# Editing a nanobody against an HPr family phosphocarrier protein

The nanobody covered a mostly helical surface on its target, an HPr family phosphocarrier protein from Planctomycetota. The patch combined a stretch rich in alanines with a tryptophan and several charged side chains. All structures here were predicted, and the binding outcomes were computed from them rather than measured.

Target sequence: MAAAPPPIREVELELGNRHGLHLRPATRFAQEAMRWKSEVRVSADGTEVNGKSILMLTSLAAERGTRLRVRAEGEDAADCLAALEALVRSRFGEEPPSAAGETSPAGGA

Starting nanobody: QVQLVESGGGLVQAGGSLRLSCAASGSISSTDIMGWYRQAPGKQRELVATILGTDVKIYADSVKGRFTISRDNAKNTVYLQMNSLKPEDTAVYYCRHLEMLERGNKQYWGQGTQVTVSS

Backbone model:
Amino acid sequence: MAAAPPPIREVELELGNRHGLHLRPATRFAQEAMRWKSEVRVSADGTEVNGKSILMLTSLAAERGTRLRVRAEGEDAADCLAALEALVRSRFGEEPPSAAGETSPAGGA
Amino acid sequence: QVQLVESGGGLVQAGGSLRLSCAASGSISSTDIMGWYRQAPGKQRELVATILGTDVKIYADSVKGRFTISRDNAKNTVYLQMNSLKPEDTAVYYCRHLEMLERGNKQYWGQGTQVTVSS
Repeated sequence: MAAAPPPIREVELELGNRHGLHLRPATRFAQEAMRWKSEVRVSADGTEVNGKSILMLTSLAAERGTRLRVRAEGEDAADCLAALEALVRSRFGEEPPSAAGETSPAGGA
Repeated sequence: QVQLVESGGGLVQAGGSLRLSCAASGSISSTDIMGWYRQAPGKQRELVATILGTDVKIYADSVKGRFTISRDNAKNTVYLQMNSLKPEDTAVYYCRHLEMLERGNKQYWGQGTQVTVSS
């Protein structure tokens, strides 16, 4: 069978964490991306960087509310993007800025 | 070991709908990645949709807008709702469980279910 070209997949994600793509979120993003074989590129405001490079990610200076375009190319691109989207949606494992009264367990029991 | 059993395949006319189910036996973490793949004769297996948790979903471009992946963690079941089916969707559809490990990952595959879309 002839080898197919590597899949290219892309999602658009909005940064929801308070300080955007600063050093800790960039580290988390790059570390997660490095778990996958796909090449990962991240774009904001017309600038595209290597999504596996912590320094390049921070150089985007992407703030809360910035829409990132995340592109993955490789056999595991879909799984890679799913993991990266989950990370962004969870605000990189950081607690969101406090929404008074809406923290942690609802039951309090 | 996780075992995956697909169901819901069959023969359907173009424009029709099918719902595939993938029931997992054994424990499935809500953080594991689940997915549907398909393989048509003479072609490589390709992604259809993947889901992490209940709301992070990635689709192949060819099915976006027509197929919906979903997951019921209480039932250890993943679904694929396939609408507006086309003859090009004819394939064996496989459920895939991706268990994320500290080093690497481990894949589990179902036996597949045939979907045939007649024109």

In the starting model, the binder's CDR2 lay along the target helix from Ala78 to Arg89, while CDR1 and CDR3 gathered around target Trp36 and Asp79. Each mutant was built on the best design so far, called the template, and compared with it.

## 1. Threonine 50 to valine

Changing threonine 50 to valine in CDR2 made predicted binding far weaker. Thr50 had rested against target Ala78 and hydrogen-bonded to target Asp79. Valine has a similar shape but no hydroxyl, so losing that bond may have mattered in this template. The mutant could not be placed reliably, and the starting design was kept.

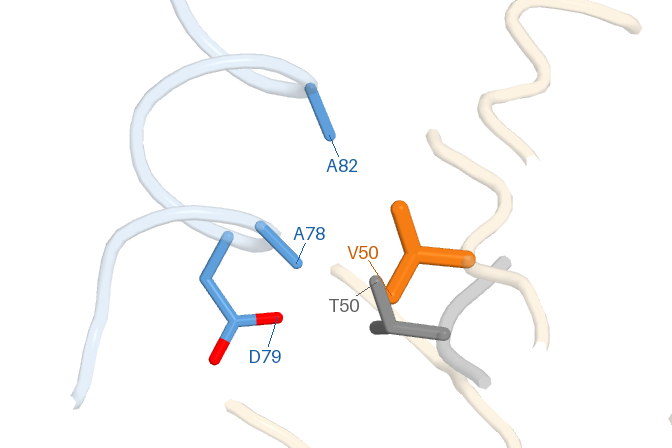
Threonine 50 to valine near target Ala78, Asp79 and Ala82, with the old side chain gray, the new one orange and target residues blue. The close-ups each come from a single predicted structure, whose polar contacts are dashed; the discussion ignores those that don't recur across predictions.

## 2. Isoleucine 58 to tryptophan

The isoleucine 58 to tryptophan mutant ranked far lower. In CDR2, Ile58 had packed against target Ala78, Leu81 and Ala82. No dependable complex emerged with tryptophan, whose large ring probably did not fit against the helix.

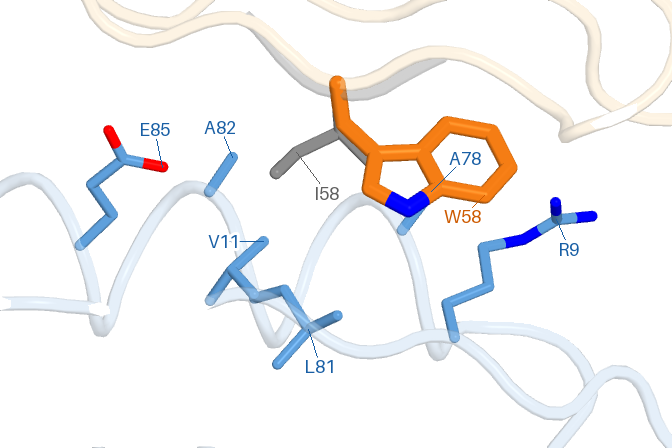
Isoleucine 58 to tryptophan, overlaid on the template's pose near target Ala78, Leu81 and Ala82.

## 3. Leucine 52 to methionine, aspartate 55 to glutamate, glutamine 107 to glutamate

Together, leucine 52 to methionine, aspartate 55 to glutamate and glutamine 107 to glutamate increased predicted affinity. In CDR2, Met52 kept leucine's contacts with target Ala82 and Ala86 and also reached Ala83, while Glu55 preserved the salt bridge to target Arg89. CDR3 position 107 had no consistent contact before or after, and binder Ile58 lost its contact with target Leu81.

Flexible methionine may have followed the flat alanine surface better, but no edit was isolated here. All three entered the template.

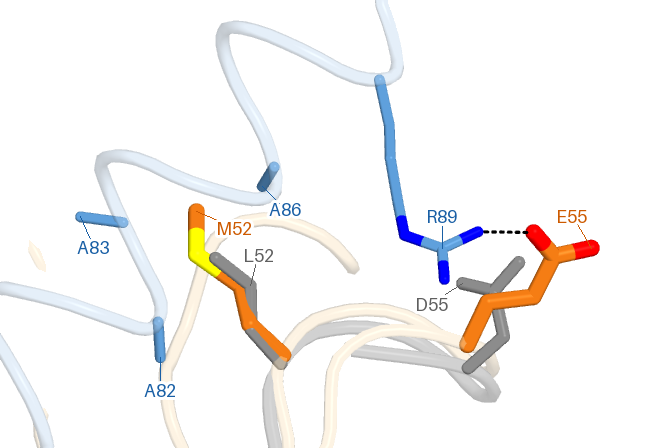
Leucine 52 to methionine and aspartate 55 to glutamate, with target Ala82, Ala83, Ala86 and Arg89.

## 4. Tyrosine 59 to alanine

Predicted affinity fell sharply with tyrosine 59 to alanine. This CDR2 tyrosine had only grazed target Arg9, so its contacts did not explain why the mutant lacked a reliable pose. The ring may have supported the nanobody's own structure.

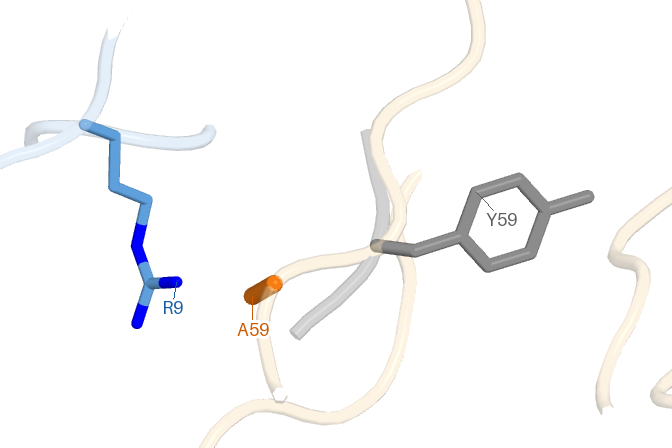
Tyrosine 59 to alanine, overlaid on the template's pose beside target Arg9.

## 5. Arginine 96 to glycine

Arginine 96 to glycine came out far behind in the prediction. Arg96, at the base of CDR3, had formed a salt bridge with target Asp79. Glycine removed the positive charge and added backbone freedom, either of which could explain the uncertain docking.

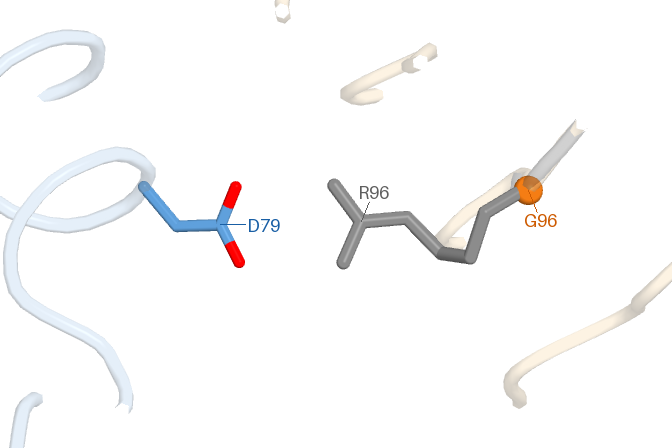
Arginine 96 to glycine, overlaid on the template's pose beside target Asp79.

## 6. Leucine 98 to glutamine

With leucine 98 to glutamine, predicted binding was much weaker. Leu98 in CDR3 had lain against target Trp36 and Asp79. The mutant had no trustworthy placement, and a polar amide was plausibly a poor substitute for leucine beside the tryptophan ring.

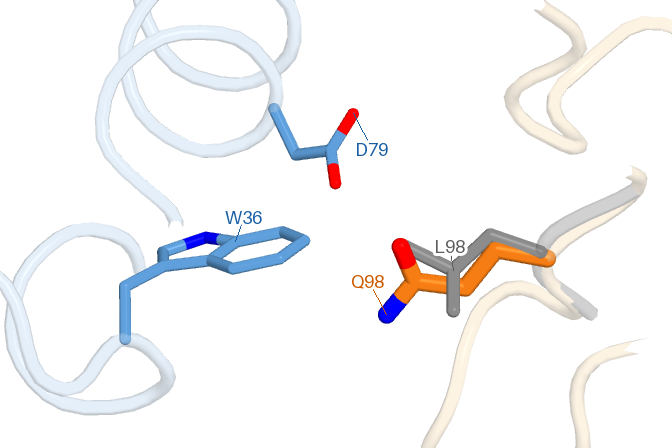
Leucine 98 to glutamine, overlaid on the template's pose with target Trp36 and Asp79.

## 7. Glutamate 102 to arginine

The glutamate 102 to arginine mutant ranked higher and became the template. Neither side chain at this CDR3 position touched the target consistently, so contacts did not explain the gain. The charge reversal might have altered loop shape or longer-range electrostatics.

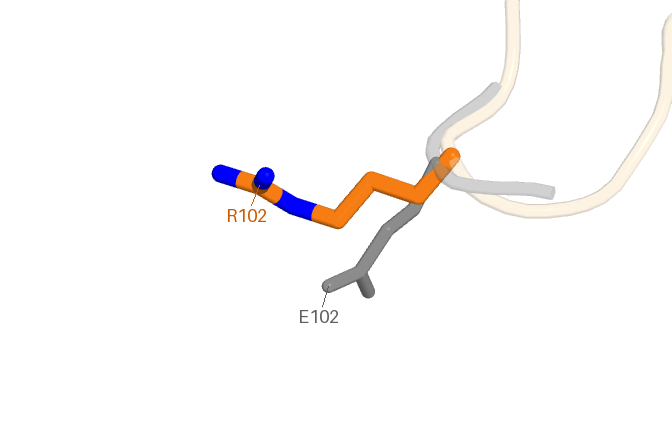
Glutamate 102 to arginine, with no target residue close enough to be drawn.

## 8. Threonine 50 to valine

On the updated template, threonine 50 to valine came out ahead in the prediction. Here Thr50 had only brushed target Ala78, Asp79 and Ala82, without its original hydrogen bond, whereas Val50 packed against Ala78.

Once the hydroxyl no longer bonded to the target, a methyl group may have been the better occupant. The same edit had ranked far lower in mutant 1, so its effect depended on the surrounding sequence. Val50 was carried forward.

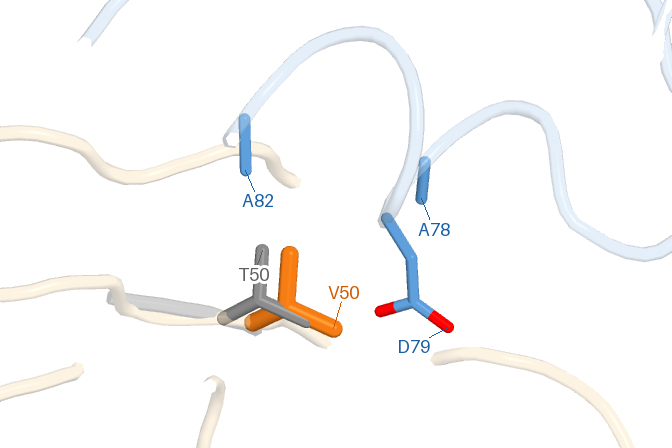
Threonine 50 to valine beside target Ala78, Asp79 and Ala82.

## 9. Glutamate 55 to aspartate

Reverting glutamate 55 to aspartate decreased predicted affinity greatly. Glu55 had paired with target Arg89, and the revertant gave no reliable complex. Aspartate had made that same bridge in the starting design, so the extra reach of glutamate seemed to matter specifically in the edited background.

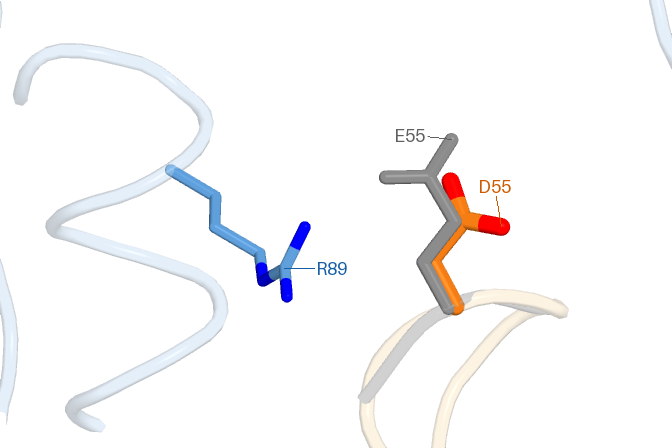
Glutamate 55 to aspartate, overlaid on the template's pose beside target Arg89.

## 10. Isoleucine 58 to leucine

Isoleucine 58 to leucine ranked lower. Ile58 had contacted target Ala78 and Ala82, while Leu58 contacted Leu81 and Ala82. The binder's framework Leu47 also lost touch with Ala78, although its Gly104 gained a backbone hydrogen bond to target Arg35. Moving the side-chain branch apparently cost more around Ala78 than the new contacts returned, and Ile58 stayed.

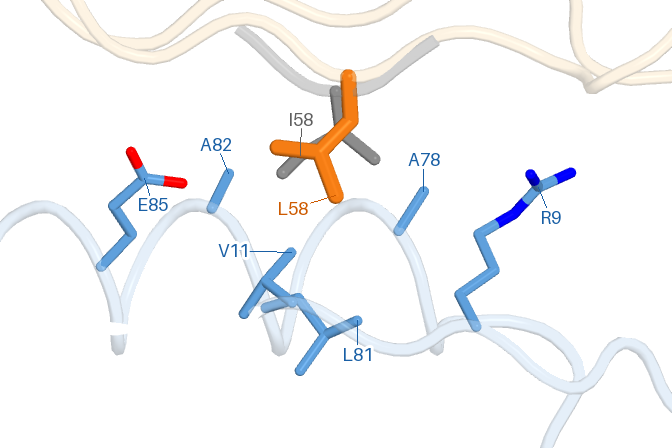
Isoleucine 58 to leucine near target Ala78, Leu81 and Ala82.

## 11. Isoleucine 33 to glutamate, leucine 98 to lysine, glycine 104 to serine

Combining isoleucine 33 to glutamate, leucine 98 to lysine and glycine 104 to serine left predicted binding far weaker. Ile33 in CDR1 and Leu98 had both covered target Trp36 and Asp79, while Gly104 had only skimmed target Arg35. Two new charges in that nonpolar cluster could explain the unresolved pose, though the edits' effects could not be separated.

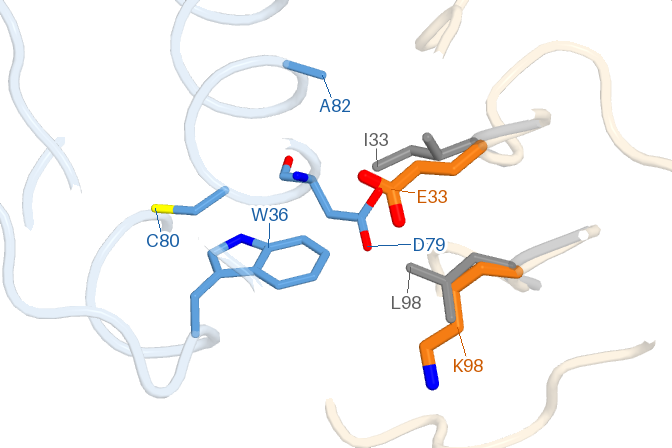
Isoleucine 33 to glutamate and leucine 98 to lysine, overlaid on the template's pose near target Trp36 and Asp79.

## 12. Leucine 98 to phenylalanine

Leucine 98 to phenylalanine ranked far lower. Phenylalanine kept the position hydrophobic, yet no convincing arrangement replaced leucine's packing against target Trp36 and Asp79. Taken with the glutamine mutant, this suggested that the site needed leucine's size and shape as well as its nonpolar character.

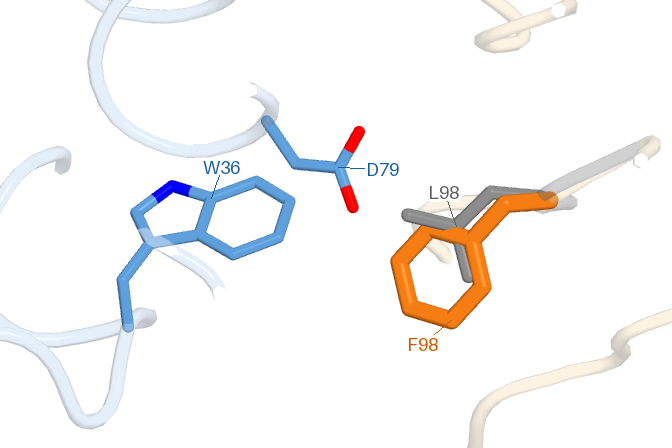
Leucine 98 to phenylalanine, overlaid on the template's pose with target Trp36 and Asp79.

## 13. Asparagine 105 to isoleucine

Predicted affinity fell steeply on changing asparagine 105 to isoleucine. In the template, this CDR3 asparagine had hydrogen-bonded to target Arg35. Isoleucine's side chain cannot make such a bond, which may be why the mutant's placement was uncertain.

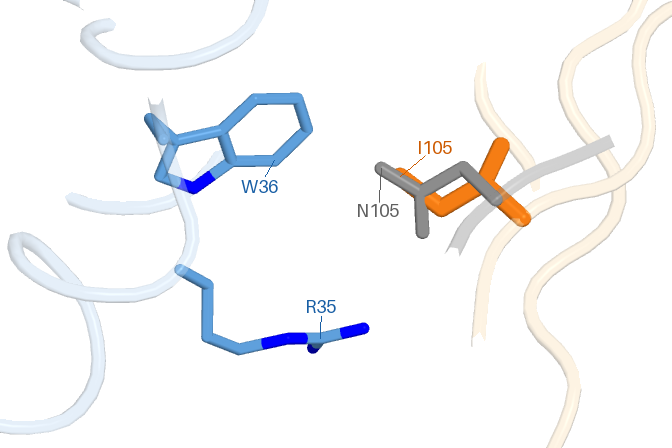
Asparagine 105 to isoleucine, overlaid on the template's pose with target Arg35 and Trp36.

## 14. Valine 56 to tryptophan

The valine 56 to tryptophan mutant came out far behind in the prediction. Val56 in CDR2 had sat against target Ala82, Glu85 and Ala86. Small alanines let a binder approach a helix closely, probably leaving too little room for tryptophan, and no reliable pose was found.

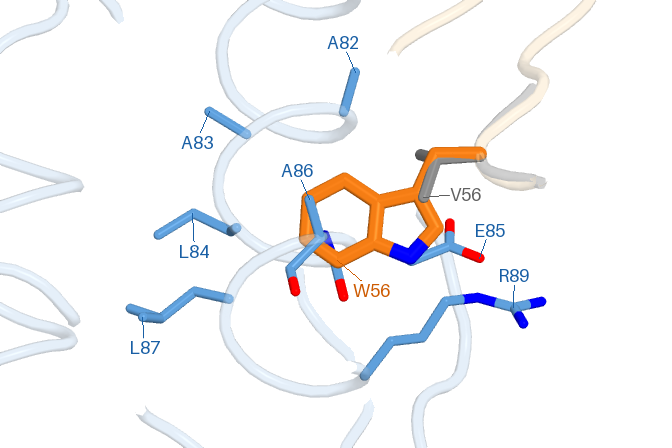
Valine 56 to tryptophan, overlaid on the template's pose near target Ala82, Glu85 and Ala86.

## 15. Arginine 96 to asparagine

Arginine 96 to asparagine made predicted binding much weaker. Short, neutral asparagine could not reproduce the salt bridge to target Asp79, and the complex was poorly defined. Alongside the glycine result, this pointed to a need for arginine's charge and reach.

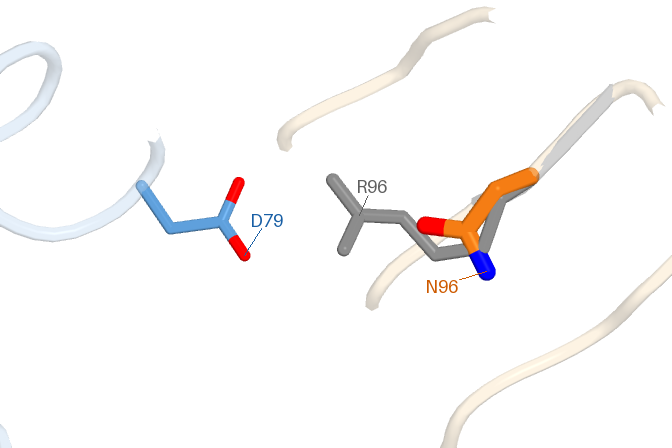
Arginine 96 to asparagine, overlaid on the template's pose beside target Asp79.

## 16. Methionine 52 to tryptophan, valine 56 to leucine, methionine 100 to asparagine

The mutant carrying methionine 52 to tryptophan, valine 56 to leucine and methionine 100 to asparagine ranked far lower. Met52 and Val56 had shared target Ala82 and Ala86, and Met100 in CDR3 had leaned on target Trp36. Crowding at the helix, lost nonpolar contact with the tryptophan, or both could have prevented a dependable docking.

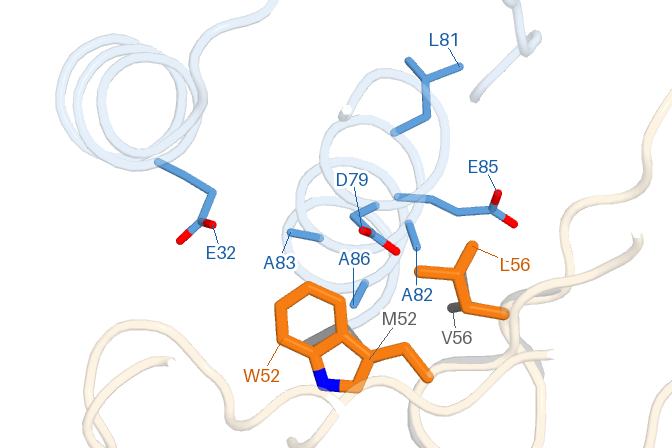
Methionine 52 to tryptophan and valine 56 to leucine, overlaid on the template's pose near target Ala82, Ala83, Glu85 and Ala86.

## 17. Asparagine 105 to leucine

With asparagine 105 to leucine, predicted affinity decreased sharply. Leucine resembles asparagine in shape more than isoleucine does, yet it also gave no reliable pose. That strengthened the inference that the hydrogen bond to target Arg35 mattered.

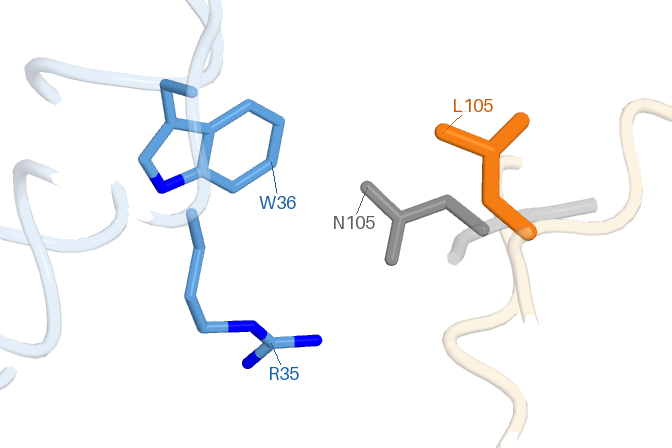
Asparagine 105 to leucine, overlaid on the template's pose with target Arg35 and Trp36.

## 18. Valine 56 to threonine, arginine 96 to glutamine, leucine 101 to tyrosine

Valine 56 to threonine, arginine 96 to glutamine and leucine 101 to tyrosine together came out far behind in the prediction. Val56 had packed against the target helix, Arg96 had paired with target Asp79, and Leu101 had made a backbone hydrogen bond to target Arg35. The mutant could not be positioned with confidence. Earlier results made the missing arginine a likely cause, but the other edits may have contributed.

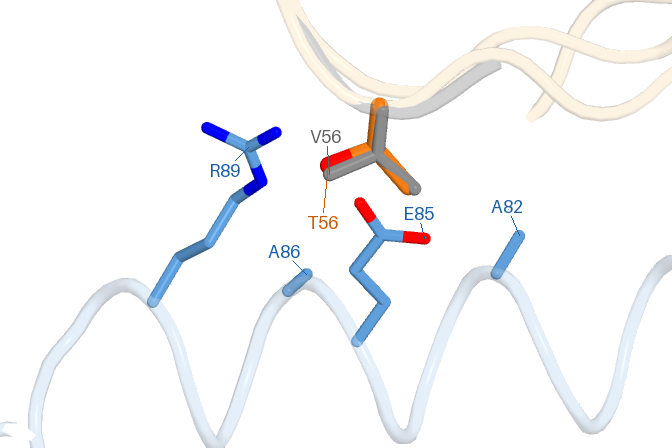
Valine 56 to threonine, overlaid on the template's pose with target Ala82, Glu85, Ala86 and Arg89.

## The final design and what the predictions favored

The best design was mutant 8, which ranked far higher than the start and had a confidently predicted interface. It carried Val50, Met52, Glu55, Arg102 and Glu107.

Final nanobody: QVQLVESGGGLVQAGGSLRLSCAASGSISSTDIMGWYRQAPGKQRELVAVIMGTEVKIYADSVKGRFTISRDNAKNTVYLQMNSLKPEDTAVYYCRHLEMLRRGNKEYWGQGTQVTVSS

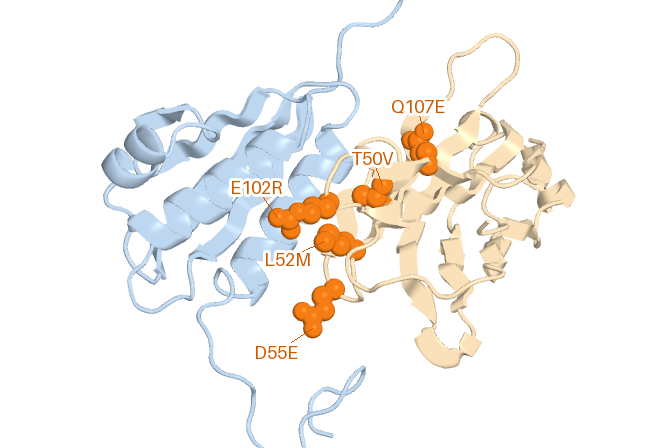
The final complex, with the target pale blue, the binder pale orange and side chains that differ from the start as orange spheres.

Along the target's alanine-rich helix, the predictions favored modestly sized nonpolar side chains: binder Leu47, Val50, Met52, Val56 and Ile58, with Val50 helping only in the later background. Around target Trp36, they favored keeping the nonpolar group of Ile33, Leu98 and Met100.

The target's charged residues were best met by polar partners: binder Arg96 for Asp79, Glu55 for Arg89, and Asn105 for Arg35, alongside the backbone hydrogen bond at Leu101. The changes to avoid were bulky aromatics at binder positions 56, 58 and 98, a polar residue at 98, loss of the charge at 96, a shortened acid at 55, nonpolar residues at 105, and removal of the Tyr59 ring.